Scientist: The target is putative 8-oxo-dGTP diphosphatase 1: MSTAPDGTVLAAGCVLWRRAPWGDQALEICLVHRPKYDDWSHPKGKLKRDEEPLTGALREVLEETGFTCVPGAALPTVHYTDGQGRPKRVEYWAAEAGEGRFTANEEVDRLLWLPPAAAHHRLTQPRDRQLVLALLDALHRT
The starting minibinder is: SVEESNAKIIKLLLIEDKKLVKVEEYIERVEKEGGKGAKEKVAKAERTIIKIMKIFDNKIKKVLEKRKQ

Colleague: All structures and shifts in binding here are computed predictions, not measurements.

Scientist: What does the binder change D17K do to predicted affinity?

Colleague: It reduces it sharply. Asp17, on the binder's first helix, rests against the target's Ala117 and His121. With lysine, the binder cannot be placed reliably. A long, positive side chain may sit poorly beside that histidine.

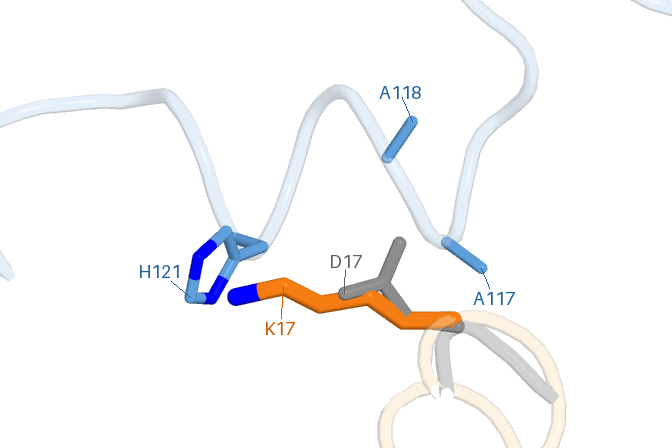
D17K laid onto the earlier pose, with the old side chain gray, the new one orange and target Ala117, Ala118 and His121 blue. Dashes in these pictures mark polar contacts in a single prediction; the description keeps to bonds found in a majority of the models.

Scientist: Does K61H impair binding?

Colleague: Yes, predicted binding is impaired. Lys61, on the binder's second helix, only grazes target His140, and the variant has no dependable modelled complex. So faint a contact does little to explain the loss.

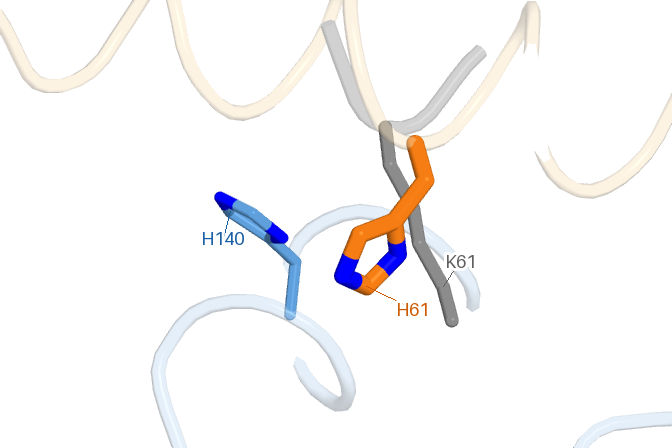
K61H beside target His140.

Scientist: Would I50A, K54R and K61G together be expected to raise or lower binding?

Colleague: Lower it, most likely. Binder Ile50 lies against Trp22 and Gly23 in a target loop, Lys54 forms a salt bridge with that loop's Asp24, and Lys61 brushes target His140. The new arrangement is uncertain, and no single change can be blamed.

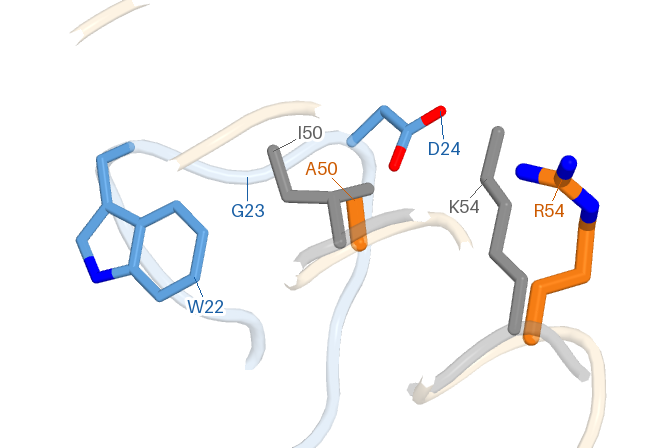
I50A and K54R with target Trp22, Gly23 and Asp24.

Scientist: Does R67N compromise recognition of the target?

Colleague: Yes, severely, in the prediction. Binder Arg67 makes a salt bridge with target Asp137. The variant has no trustworthy pose, but asparagine is neutral and shorter, so losing that charge pair is a plausible cause.

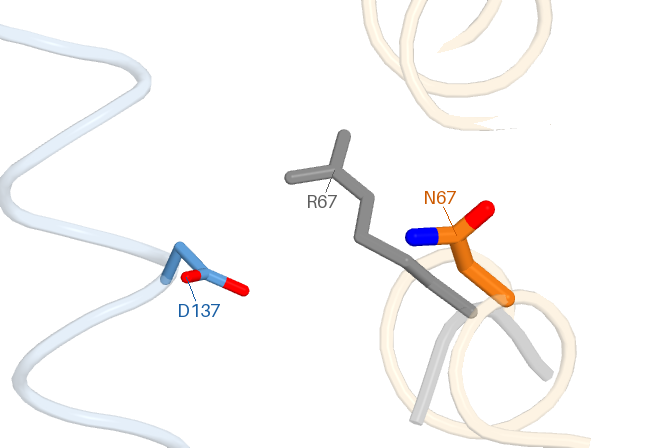
R67N laid onto the earlier pose beside target Asp137.

Scientist: What does I50A alone do to affinity?

Colleague: It greatly reduces predicted affinity. The binder's placement becomes unclear, and alanine is probably too small to cover target Trp22 and Gly23 as isoleucine does. The contacts don't explain why the earlier trio containing I50A suffers less.

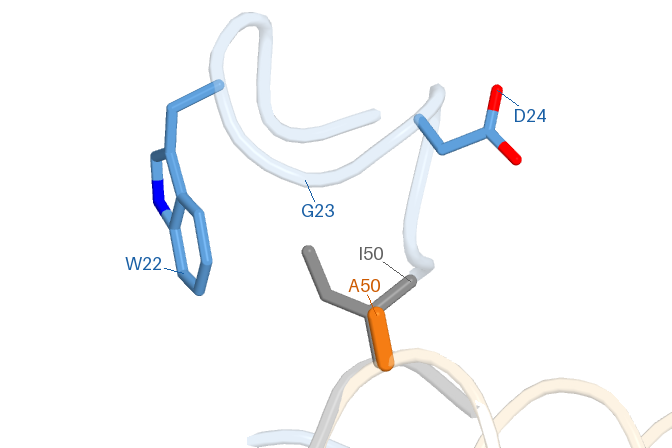
I50A laid onto the earlier pose near target Trp22, Gly23 and Asp24.

Scientist: Does combining D17Y, R67L and K68H impair binding?

Colleague: Yes, computed binding weakens. The original residues meet the target at Ala117 and His121, at Asp137, and at His140 and Arg141, respectively. No reliable structure shows their replacements. Leucine cannot keep Arg67's salt bridge, though this step doesn't isolate that cost.

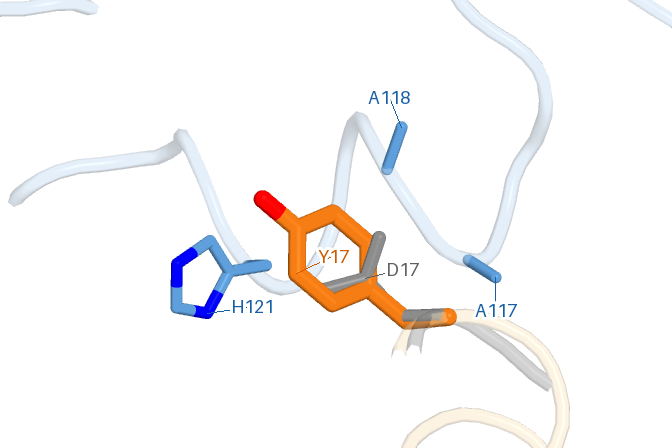
D17Y laid onto the earlier pose near target Ala117, Ala118 and His121.

Scientist: Relative to the best design so far, would L64M raise or lower binding?

Colleague: It is expected to lower it, so the starting design still stands. Binder Leu64 nestles among target Leu136, Asp137 and His140. Methionine is also hydrophobic, but its longer, more flexible chain may fill that space less well. Its own contacts are uncertain.

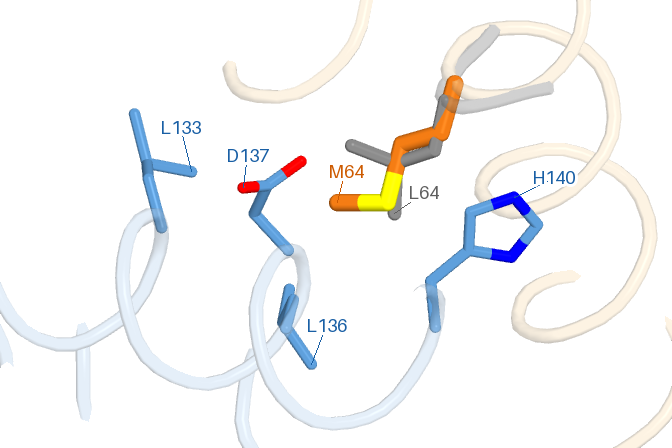
L64M among target Leu133, Leu136, Asp137 and His140.

Scientist: Does E65D compromise recognition?

Colleague: No, predicted recognition improves greatly, and E65D is carried forward. Binder Glu65 hardly meets target His140, whereas Asp65 hydrogen-bonds to it. The charge is unchanged, so the shorter side chain probably positions its carboxylate better, with less flexibility to lose on binding.

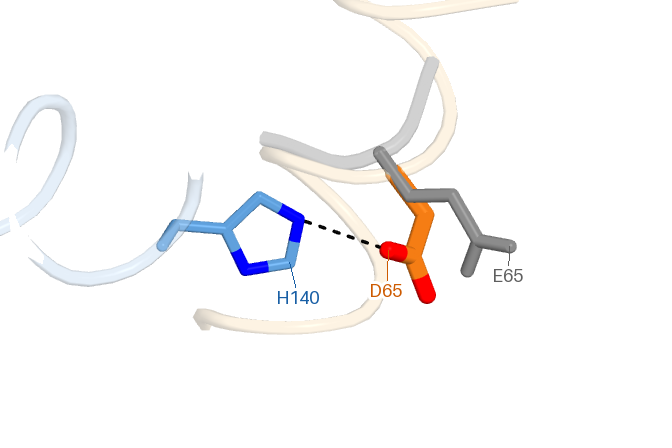
E65D beside target His140.

Scientist: With Asp65 in place, what does D17Y alone do to affinity?

Colleague: Predicted affinity falls steeply. Binder Tyr17 leans on target His120 instead of Ala117 and His121, and the binder shifts. Its Leu13, Met53 and Leu64 lose their respective contacts with target Pro116, Pro115 and Leu136. In this design, accommodating the ring seems to cost packing elsewhere.

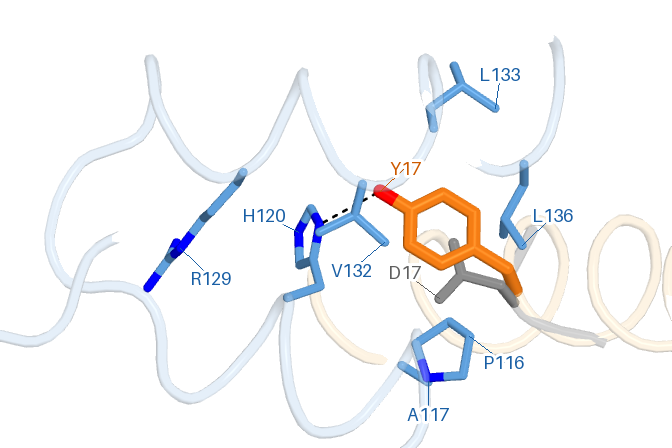
D17Y, with the old binder laid onto the new pose, near target residues including Pro116, Ala117, His120 and Leu136.

Scientist: Do D17A, I60V and L64M together impair binding?

Colleague: Yes, modelled binding is badly impaired. Binder Asp17 and Leu64 both sit against the target, while Ile60 only skims target Leu136. The variant cannot be positioned with confidence. L64M is already unfavorable alone, and trimming the other side chains may add to the loss.

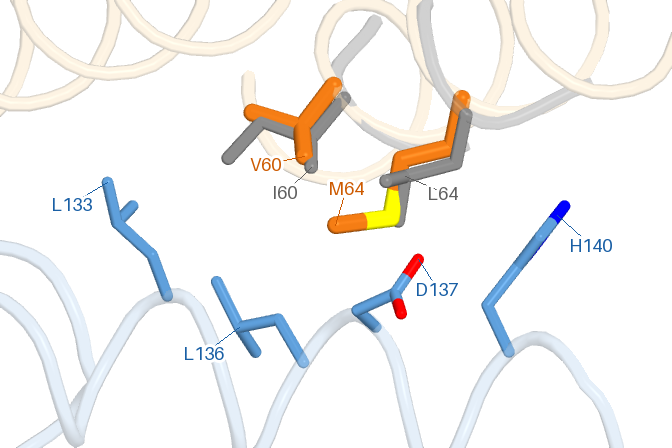
L64M and I60V with target Leu133, Leu136, Asp137 and His140.

Scientist: Would L14N be expected to raise or lower binding?

Colleague: Raise it, most likely, so L14N joins E65D in the best design so far. Binder Leu14 has no consistent target contact, and Asn14 only just reaches target His120. A polar residue may suit this edge of the interface, but the contacts hardly account for the gain.

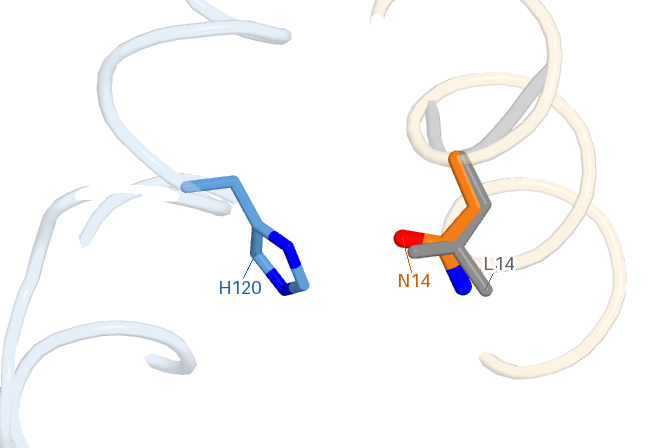
L14N beside target His120.

Scientist: Do L13V, N14H and K61H compromise recognition?

Colleague: Yes, predicted recognition drops a long way. In the best design so far, binder Leu13 fits against target Pro116, Ala117 and His120, Asn14 grazes His120, and Lys61 now lies against target His140. The variant's pose is unresolved. Valine may be too short for leucine's site, but K61H is unfavorable in an earlier step and the helpful Asn14 is gone too.

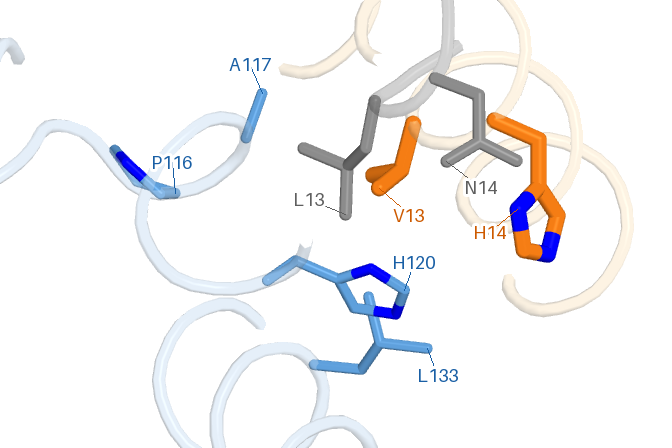
L13V and N14H with target Pro116, Ala117, His120 and Leu133.

Scientist: What do L13F, I50L and D65L do to affinity?

Colleague: Together they reduce computed affinity sharply. Binder Phe13 keeps leucine's partners and adds target Val132, Leu133 and Leu136, while Leu50 meets target Trp22 as isoleucine does. However, binder Leu65 touches target His140 without the hydrogen bond, and binder Asp17 loses contact with target Ala117. Those losses may outweigh the added packing.

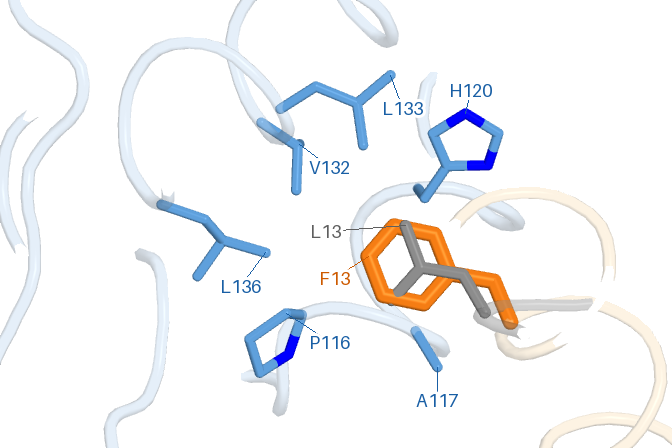
L13F among target Pro116, Ala117, His120, Val132, Leu133 and Leu136.

Scientist: Does K68H alone impair binding?

Colleague: No, predicted binding stays about the same, and the change is not adopted at this step. Binder Lys68 rests on target His140, whereas His68 lies against target Arg141 and hydrogen-bonds to it. That looks like an even trade.

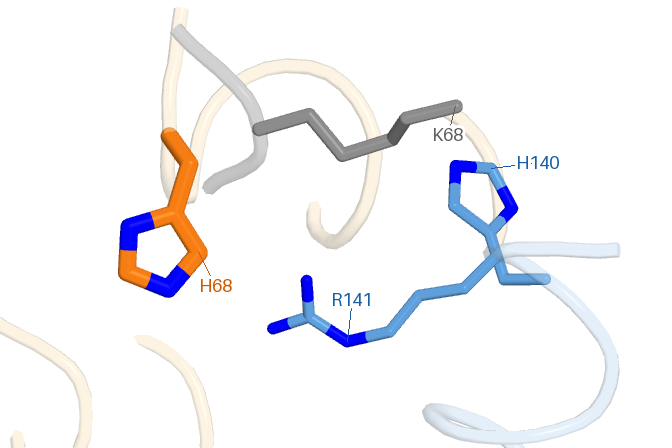
K68H with target His140 and Arg141.

Scientist: Against the best design so far, would D57Q be expected to raise or lower binding?

Colleague: Neither; it would likely leave binding about level, so that design stands. Binder Asp57 has no lasting target contact, while Gln57 touches target Gln25 and hydrogen-bonds to its backbone. The cost of displacing water and ordering a flexible side chain may cancel the benefit.

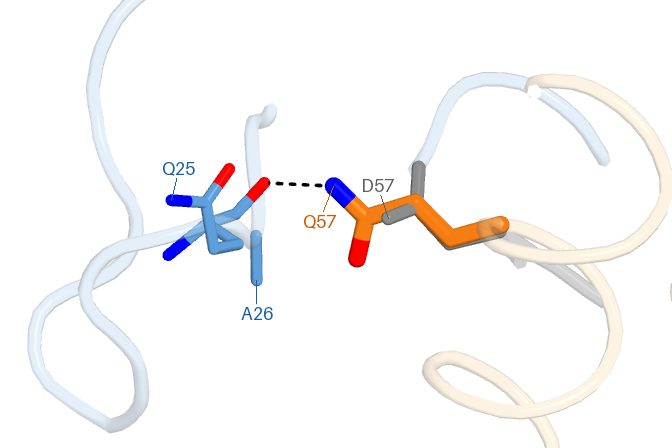
D57Q with target Gln25 and Ala26.

Scientist: Do L20Q, K61H and D65T compromise recognition?

Colleague: Yes, modelled recognition suffers. Binder Gln20 gives up leucine's faint contact with target Pro115. Binder His61 still meets target His140, and Thr65 keeps a hydrogen bond to it, but binder Ile9 comes away from target Leu133. That lost packing or the missing charge at position 65 could matter, though the changes can't be separated.

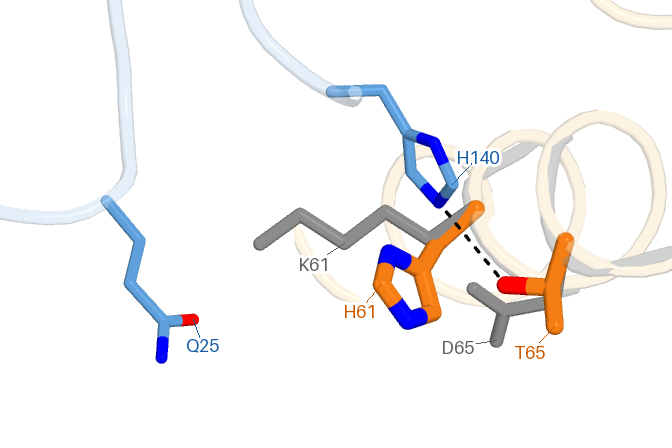
K61H and D65T with target Gln25 and His140.

Scientist: What do D17Y, D57Q and K68H together do to affinity?

Colleague: They raise predicted affinity, and all three are kept. Binder Tyr17 retains aspartate's contacts with target Ala117 and His121 and adds Ala118. Where Asp57 has no steady partner, Gln57 lies against target Trp22 and hydrogen-bonds to the backbone of Asp24 and Gln25. Binder His68 keeps lysine's contact with target His140, adds Arg141 and hydrogen-bonds to Asp137. Binder Lys54 also gains contact with Trp22.

Singly, D57Q and K68H are about neutral, and D17Y is very unfavorable in the design lacking Asn14. Perhaps the new hydrogen bonds hold the binder where tyrosine fits, but the credit belongs to the combination.

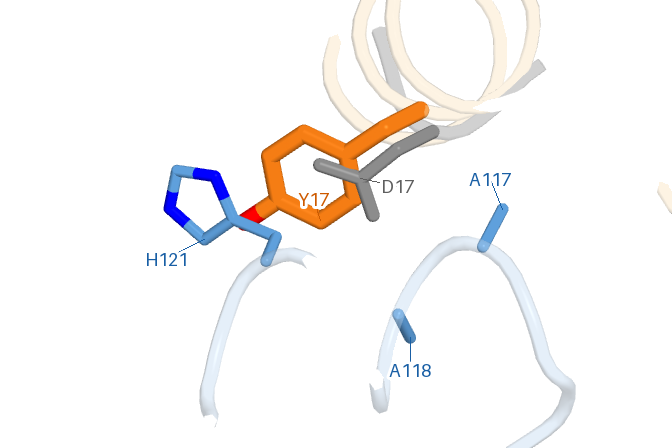
D17Y with target Ala117, Ala118 and His121.

Scientist: Which design is best overall?

Colleague: The one carrying L14N, D17Y, D57Q, E65D and K68H. It is predicted to bind far better than the start, with a confidently modelled interface. Its sequence is: SVEESNAKIIKLLNIEYKKLVKVEEYIERVEKEGGKGAKEKVAKAERTIIKIMKIFQNKIKKVLDKRHQ

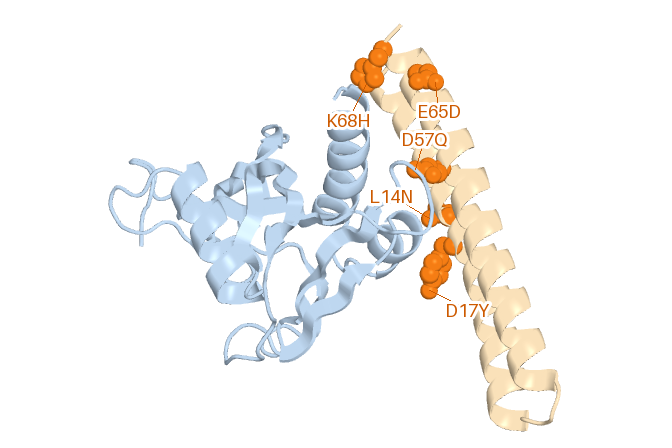
The whole final complex, with the target pale blue, the binder pale orange and side chains that differ from the start as orange spheres.

Scientist: What does this target want from a binder?

Colleague: The predictions favor hydrophobic packing bordered by well-placed polar groups. On the binder's first helix, Asn6, Ile9 and Ile10 cover target Leu133, and Leu13 fits against target Pro116, Ala117 and His120. Asparagine is preferred to leucine at binder position 14. On the second helix, the sizeable hydrophobic Ile50 and Met53 meet target Trp22, and Leu64 sits against target Leu136 and His140.

The favored polar groups are a short carboxylate at binder position 65 for target His140, and arginine at 67 for target Asp137. Binder Tyr17 is favored only in the design that also has Asn14, Gln57 and His68.

The predictions argue against lysine at binder position 17, alanine at 50, histidine at 61, methionine at 64 and giving up the salt bridge at 67. They also caution against judging a change by added contacts alone, or assuming that it behaves the same way in combination as by itself.